The target was a SWIM-type domain-containing protein from Haliscomenobacter.

Target sequence: MGVPFYLAEMEDTFSRDVLIAGEDLWLDGALVGLEEYRYRWTAKVYAGRIEQVSLKLRGDEVIAISCTCPVKGLCAHLAALVMAVQERVEES

Starting nanobody, numbered sequentially along its chain: QLQLVESGGGLVQAGGSMRLSCAASGSISISRMGWHRQAPGKQRELVAAILIFRTRYDDSVKGRFTISRDNTKNTVYLQMNSLKVEDTAVYYCARTRFKPTEASYWGQGTQVTVSS

Folding the sequences together gives this model.
Amino acid sequence: MGVPFYLAEMEDTFSRDVLIAGEDLWLDGALVGLEEYRYRWTAKVYAGRIEQVSLKLRGDEVIAISCTCPVKGLCAHLAALVMAVQERVEES
Amino acid sequence: QLQLVESGGGLVQAGGSMRLSCAASGSISISRMGWHRQAPGKQRELVAAILIFRTRYDDSVKGRFTISRDNTKNTVYLQMNSLKVEDTAVYYCARTRFKPTEASYWGQGTQVTVSS
């Protein structure tokens, strides 16, 4: 659900309310421990609870997502992860 | 590659206003941008950040400074009102990281001097 999508399509993929919440998490520094191994990106998101989030890239395309929160699909924790991954990919 | 060029700095009297501009070149969106400043002998500090929906301000400038952007000109602005001598610094435009106090690209800086 919600995949695949290109990193550049995140604003058209996530709902507005989820993007706002994800941006707030990112601004608050709630996403920590961002790591990449073989195109899988993982992090922890501290938002009342600790959630573990991951995504897998094929090129610039997100082809898999996971979050430990109870929300099905594209949650704010995943939006924050996509924002962070987009940042990291821009720098390389 | 991203290039950031600041302009608009100079000398201003305390209580005055000034607007800084940051022109961004390159193919990336200006949806994650910030202004930092560095006073002589001090560390560079975040002043303001602008994202897709949110803005953030250092407490020392909240209510006096406003960050904004014009996507058609690929330019970020910092409107500075009620300026104080303590605002004297080199102001840097920055591409913010996911922690807005951090940046991945910096401009060359523009001097702002506030005289009493």
């Amino acid at each position: 659900m919600g995949v695949p999508f290109y990193l550049a399509e995140m604003e058209d993929t996530f709902s507005r309310d989820v993007l706002i919440a994800g941006e707030d998490l990112w601004l608050d520094g709630a996403l920590v421990g961002l790591e990449e191994y073989r195109y899988r990106w993982t992090a922890k998101v501290y938002a009342g609870r600790i959630e573990q989030v991951s995504l897998k890239l094929r090129g610039d395309e997100v082809i898999a997502i996971s979050c430990t929160c109870p929300v099905k699909g594209l949650c704010a924790h995943l939006a924050a992860l996509v924002m962070a991954v987009q940042e990291r990919v821009e720098e390389s | 590659q991203l290039q950031l060029v600041e302009s608009g700095g100079g000398l201003v009297q305390a209580g005055g206003s000034m607007r800084l501009s940051c022109a961004a070149s390159g193919s990336i969106s200006i949806s994650r941008m910030g202004w930092h400043r560095q006073a002589p002998g001090k560390q560079r500090e975040l002043v303001a950040a602008i994202l897709i929906f949110r803005t953030r301000y250092d407490d020392s400038v909240k209510g006096r400074f406003t960050i904004s952007r014009d996507n058609t000109k690929n330019t970020v602005y910092l409107q500075m009102n009620s300026l104080k001598v303590e605002d004297t610094a080199v102001y840097y435009c920055a591409r913010t990281r996911f922690k807005p106090t951090e940046a991945s690209y910096w401009g060359q800086g523009t001097q702002v001097t506030v005289s009493s």

All structures and effects on binding were predicted by computer, and none was measured.

The first mutant changed the nanobody from L to F at position 51, F to Q at position 53 and F to V at position 98, and predicted affinity decreased sharply. In the starting design, L51 in CDR2 had rested on the target's E23, W26 and L27, and F53 on its R16, L19, I20 and E23. F98 in CDR3 had lain against target W26, L31, A84 and E87. The mutant could not be placed reliably on the target, and no single mutation could be blamed. The starting design was kept.

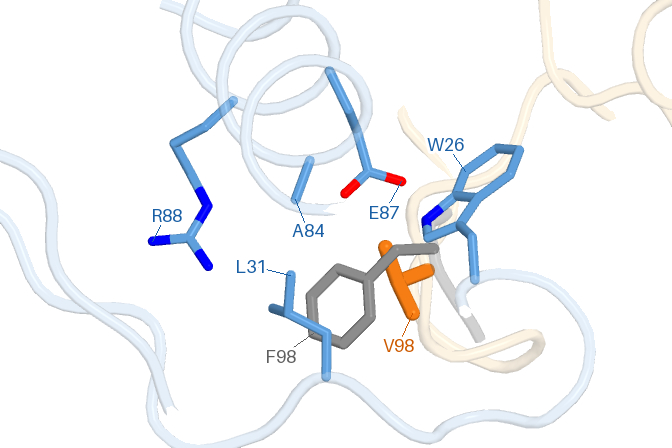
F to V at position 98 is laid onto the earlier pose, with the old side chain gray, the new one orange, and target W26, L31, A84, E87 and R88 blue. Throughout, dashed lines are the polar contacts of just the one model drawn; only those that persist from model to model count as bonds in the text.

The next mutant combined R to H at position 54, P to L at position 100 and Y to K at position 105, and it ranked better. R54 had formed a salt bridge with target D24, whereas H54 hydrogen-bonded to target E23 and D24. In CDR3, P100 had touched target L27 and Y105 had grazed target E90 and E91, but neither replacement made a lasting contact. These contacts did not explain the gain. With all three mutations, this became the best design so far.

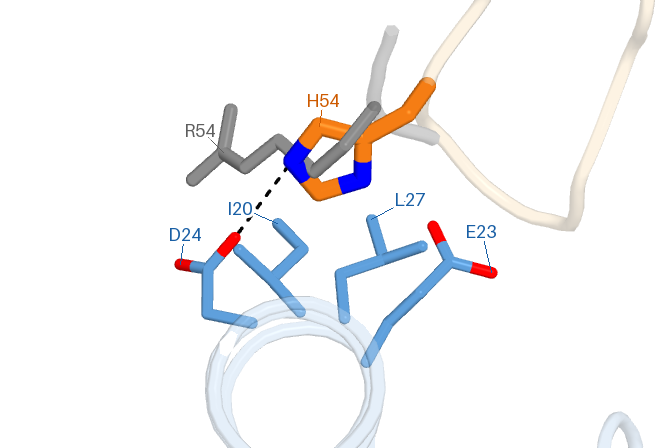
R to H at position 54 is shown beside target I20, E23, D24 and L27.

S to H at position 104 left predicted binding essentially unchanged. The serine had only brushed the target's E90 and E91, while the longer histidine lay against both and hydrogen-bonded to E90. The added contact brought no evident benefit, and the mutation was dropped.

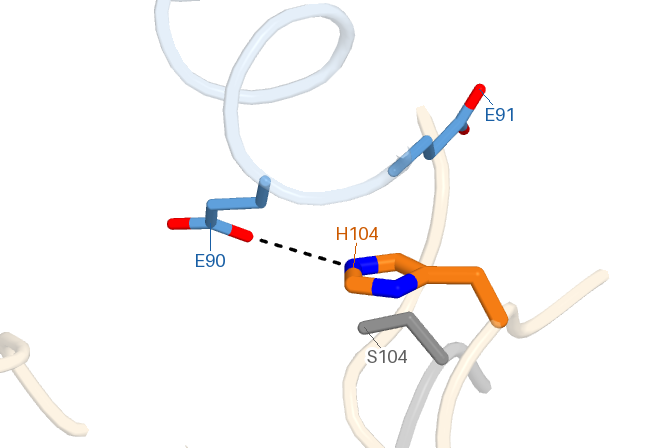
S to H at position 104 appears with target E90 and E91.

R to G at position 32, R to L at position 95 and K to F at position 99 were together computed to be highly unfavorable. Both arginines had formed salt bridges with target E90, and R32 had also leaned on target W26 and E87, while K99 had no regular partner. No dependable model of the complex emerged, but removing positive charge opposite an acidic patch was a plausible cause.

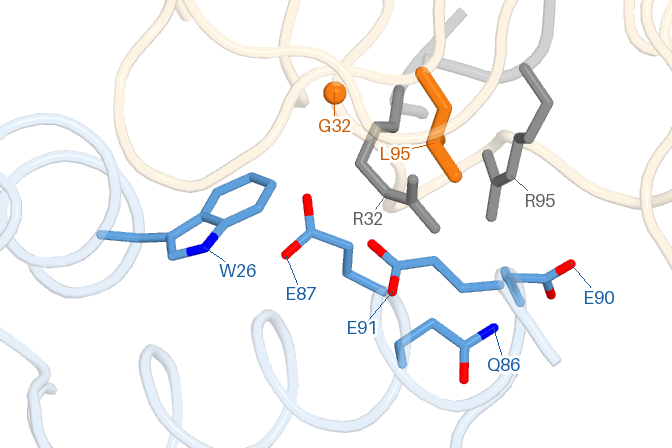
R to G at position 32 and R to L at position 95 are drawn with target W26, E87, E90 and E91.

F to Y at position 98 was predicted to be tolerated, with no real gain or loss. Either ring sat against target W26, and the backbone hydrogen bond to target E87 persisted. The hydroxyl apparently added little, and F98 stayed.

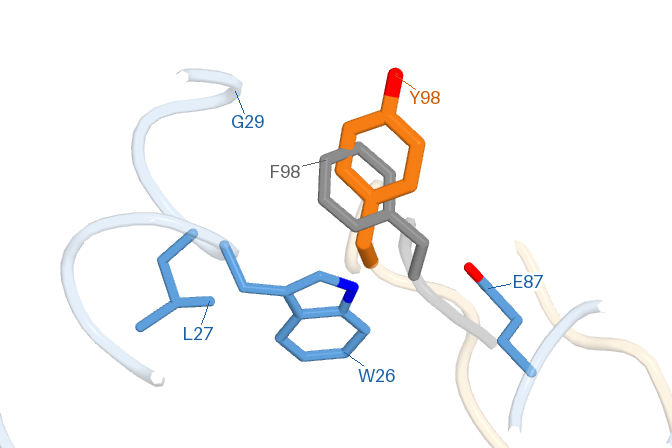
F to Y at position 98 is shown among target W26, L27, G29 and E87.

With S to K at position 31, R to H at position 32 and R to A at position 95, predicted binding was reduced. Both arginine salt bridges to target E90 vanished, as did the hydrogen bond from S31 to target E11. The nanobody shifted, so that K31 paired with target E90, and H32 hydrogen-bonded to target E23 while touching W26 and L27. The new lysine seemingly could not make up for what was lost, and the mutant was set aside.

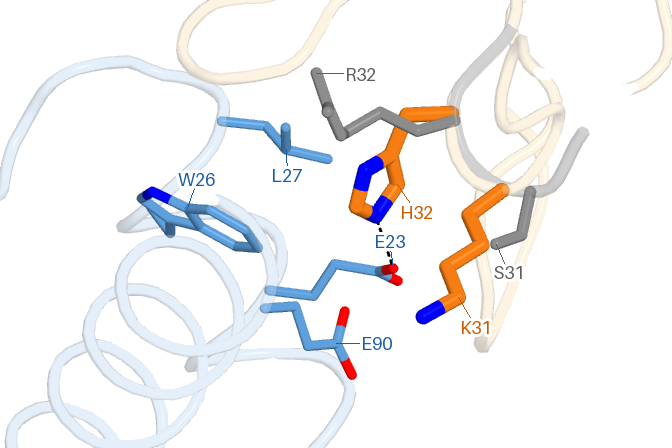
R to H at position 32 and S to K at position 31 appear with target E23, W26, L27 and E90, the old binder laid onto the new pose.

Then came H to R at position 54, and predicted affinity increased. Arginine regained its salt bridge with target D24 while keeping the backbone hydrogen bond to target E23 and the contact with L27. A full positive charge probably suited the aspartate better than a mostly neutral histidine did. This also suggested that the earlier gain had come from L100, K105 or both. The best design so far now carried those two with R54.

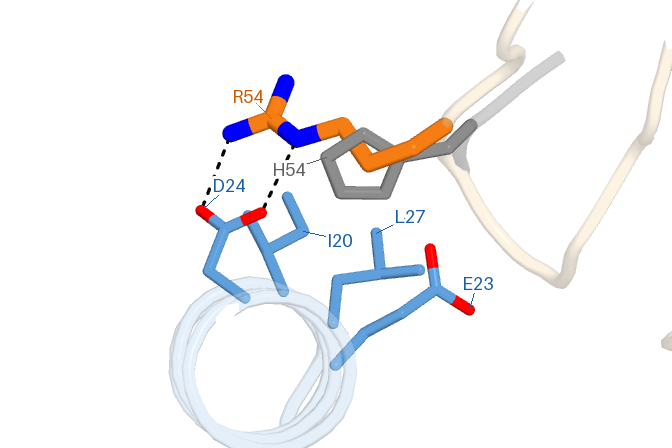
H to R at position 54 is drawn with target I20, E23, D24 and L27.

A mutant with F to L at position 53, F to S at position 98 and L to T at position 100 ranked far worse. F53 had covered the target helix from R16 to E23, F98 had met target W26 and G29, and L100 had by now settled against target L27. Shrinking all three may have removed too much nonpolar surface, although the mutant's placement was too uncertain to tell.

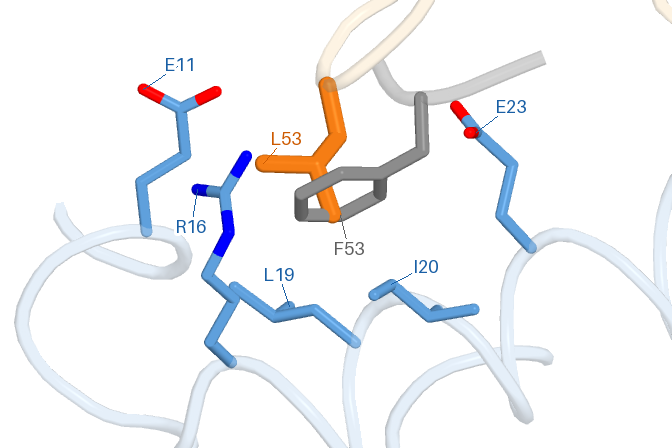
F to L at position 53 is shown against target R16, L19, I20 and E23.

F to M at position 53, R to S at position 54 and R to K at position 97 were computed to be neutral as a set. Methionine still covered target R16, L19 and I20, and lysine preserved the salt bridge to target E91. Serine gave up the bridge to target D24 but hydrogen-bonded to E23, and the binder's I52 gained contact with target M10, L19 and M83. Gains and losses may have cancelled, and nothing was carried forward.

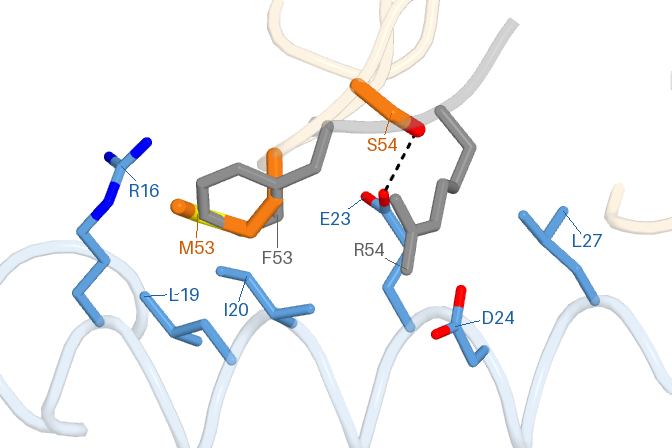
F to M at position 53 and R to S at position 54 appear with target R16, L19, I20, E23, D24 and L27.

F to Q at position 53, R to F at position 56 and F to V at position 98 were predicted to be severely damaging. R56 had only skimmed target L27, while the phenylalanines had occupied the target patches around L19 and W26. There was no trustworthy structure to inspect. This mutant shared Q53 and V98 with the first, so their effects remained entangled.

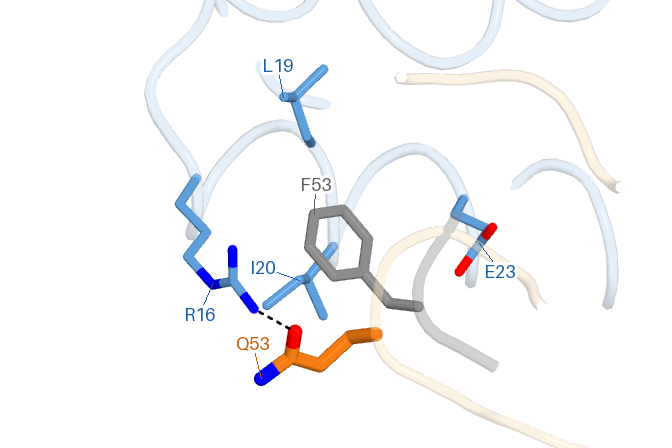
F to Q at position 53 is drawn beside target R16, L19, I20 and E23.

After R to Y at position 97 alone, predicted affinity decreased steeply. The arginine had lain along target E91 and formed a salt bridge with it, and the mutant found no convincing binding position. Since lysine had kept that bridge in a tolerated mutant, positive charge was probably what mattered here.

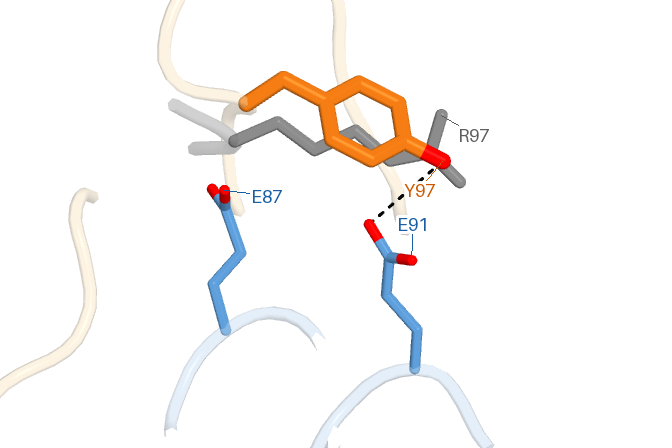
R to Y at position 97 is shown with target E87 and E91.

L to G at position 51 was computed to be strongly unfavorable. Leucine had fitted against target E23, W26 and L27, and without it the complex could not be modelled with confidence. Glycine presumably left that surface uncovered, and it may also have loosened CDR2.

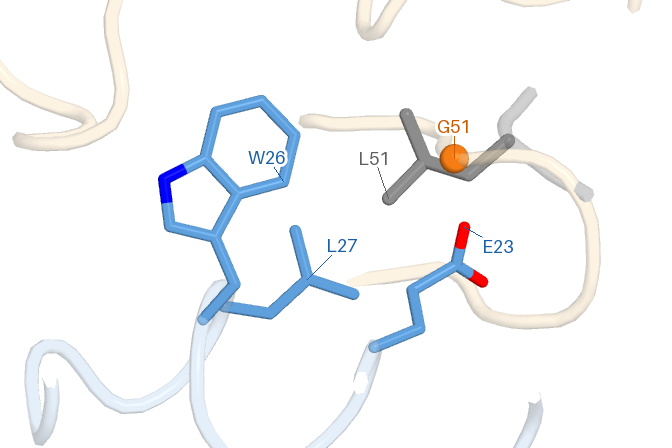
L to G at position 51 appears with target E23, W26 and L27.

L to V at position 51 ranked about level with the best design so far. Valine no longer reached target W26 but still touched E23 and L27, which suggested that a modest hydrophobic side chain was enough. Leucine was retained.

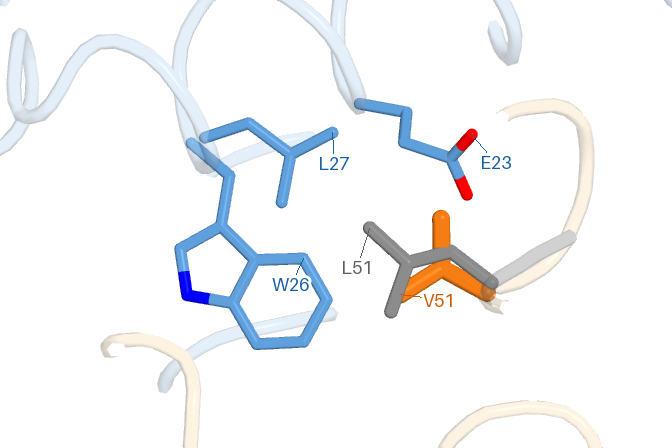
L to V at position 51 is drawn against target E23, W26 and L27.

For S to D at position 29, R to Q at position 32 and F to R at position 98, predicted binding was greatly reduced. Position 29 traded a faint contact with target E11 for a hydrogen bond to Q86. R98 stayed on target W26 and G29 and added a hydrogen bond to the backbone of L27. Q32 still touched target W26 but lost E87 and the salt bridge to E90. That lost bridge, or a charge placed on a largely nonpolar patch, could have outweighed the new hydrogen bonds.

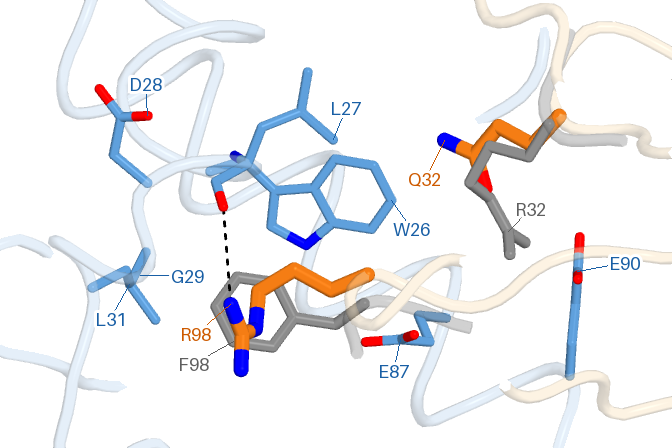
F to R at position 98 and R to Q at position 32 are shown with target W26, L27, G29, E87 and E90.

The mutant with I to G at position 28, R to Y at position 95 and S to G at position 104 ranked much worse. I28 had pressed against target E90, R95 had paired with its charge, and S104 had just reached target E91. No reliable pose was obtained. Every mutant lacking R95 had fared poorly, which hinted that its charge mattered, though it was never changed alone.

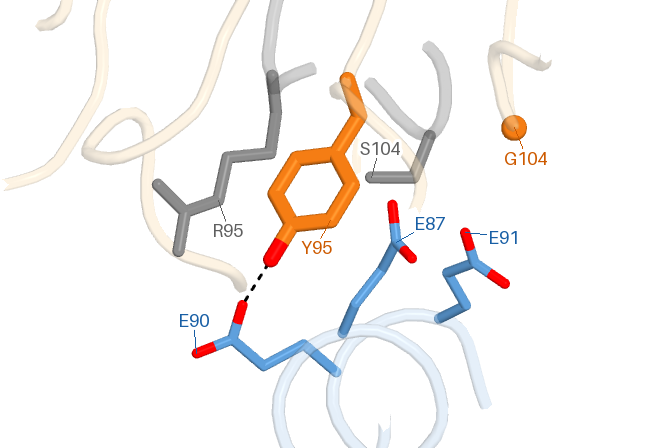
R to Y at position 95 and S to G at position 104 appear with target E87, E90 and E91.

R to F at position 32, I to L at position 52 and F to Y at position 53 were predicted to be very damaging. I52 had contacted target E11 and E23, next to F53 on the helix, and the new contacts could not be established. Phenylalanine could not replace the salt bridge from R32 to target E90, but the subtler CDR2 changes may also have contributed.

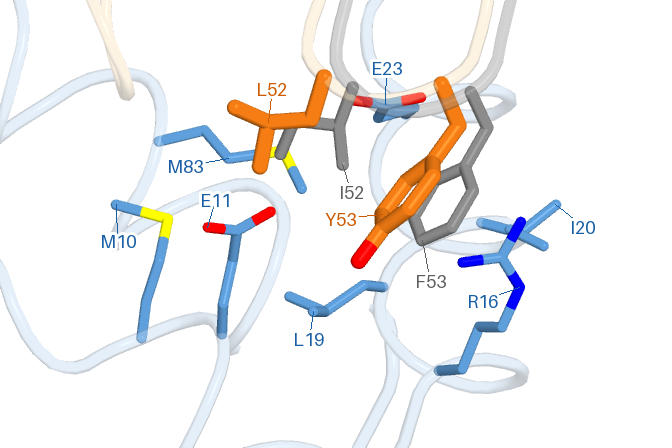
F to Y at position 53 and I to L at position 52 are drawn with target E11, R16, L19, I20 and E23.

With L to F at position 51, F to V at position 98 and L to P at position 100, predicted affinity increased greatly, and all three mutations were kept. F51 rested on target L27 alone, giving up E23 and W26, while P100 lacked the leucine's contact with L27. V98 lay against target W26, L27 and E87 and kept the backbone hydrogen bond to E87. A larger residue at 51 and a smaller one at 98 may have fitted better around target L27, but none of the mutations was isolated. F51 and V98 had also appeared in the first mutant, which differed from this one only in having Q53 and Y105. That made polar glutamine on the target's L19 and I20 the likelier cause of the earlier loss.

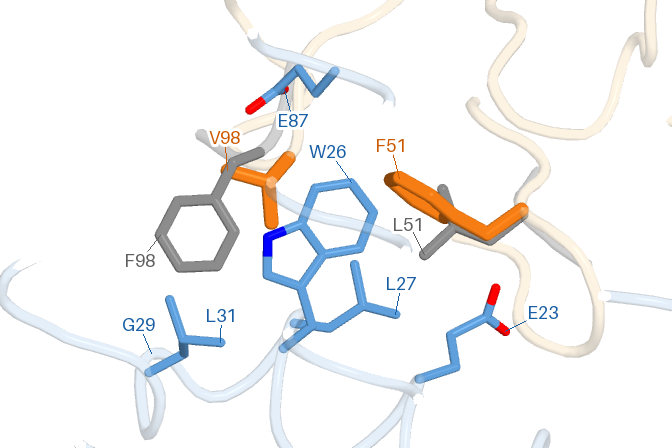
F to V at position 98 and L to F at position 51 are shown with target E23, W26, L27 and E87.

That mutant was the best design overall and ranked far better than the start. Its net mutations were L to F at position 51, F to V at position 98 and Y to K at position 105.

Final sequence: QLQLVESGGGLVQAGGSMRLSCAASGSISISRMGWHRQAPGKQRELVAAIFIFRTRYDDSVKGRFTISRDNTKNTVYLQMNSLKVEDTAVYYCARTRVKPTEASKWGQGTQVTVSS

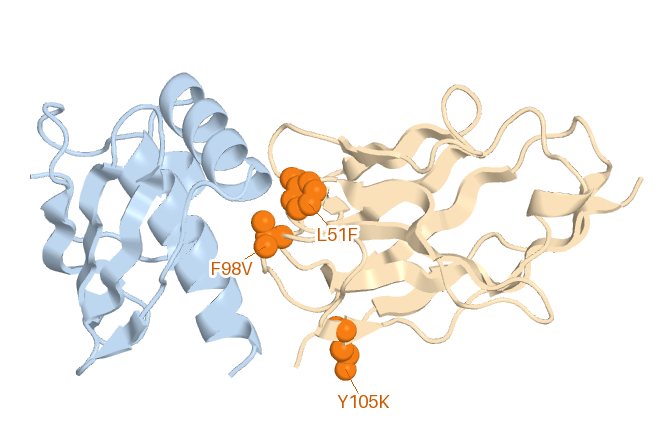
The whole final complex is shown with the target pale blue, the binder pale orange, and the side chains that differ from the start as orange spheres.

The predictions favored a binder with a hydrophobic center and positive charges around it. At binder position 53, phenylalanine suited the target's R16, L19 and I20, and methionine was tolerated in combination. Around target W26 and L27, the best pairing was F51 with V98, although leucine or valine at 51 and an aromatic ring at 98 also served. Backbone hydrogen bonds tied binder positions 52 to 54 to target E23, and position 98 to target E87. The favored charges were R54 opposite target D24, R32 and R95 opposite target E90, and arginine or perhaps lysine at 97 opposite target E91. The clearest things to avoid were glycine at 51 and tyrosine at 97. On the less direct evidence of combined mutations, the predictions also disfavored glutamine at 53, serine or arginine at 98, and the loss of either arginine facing target E90.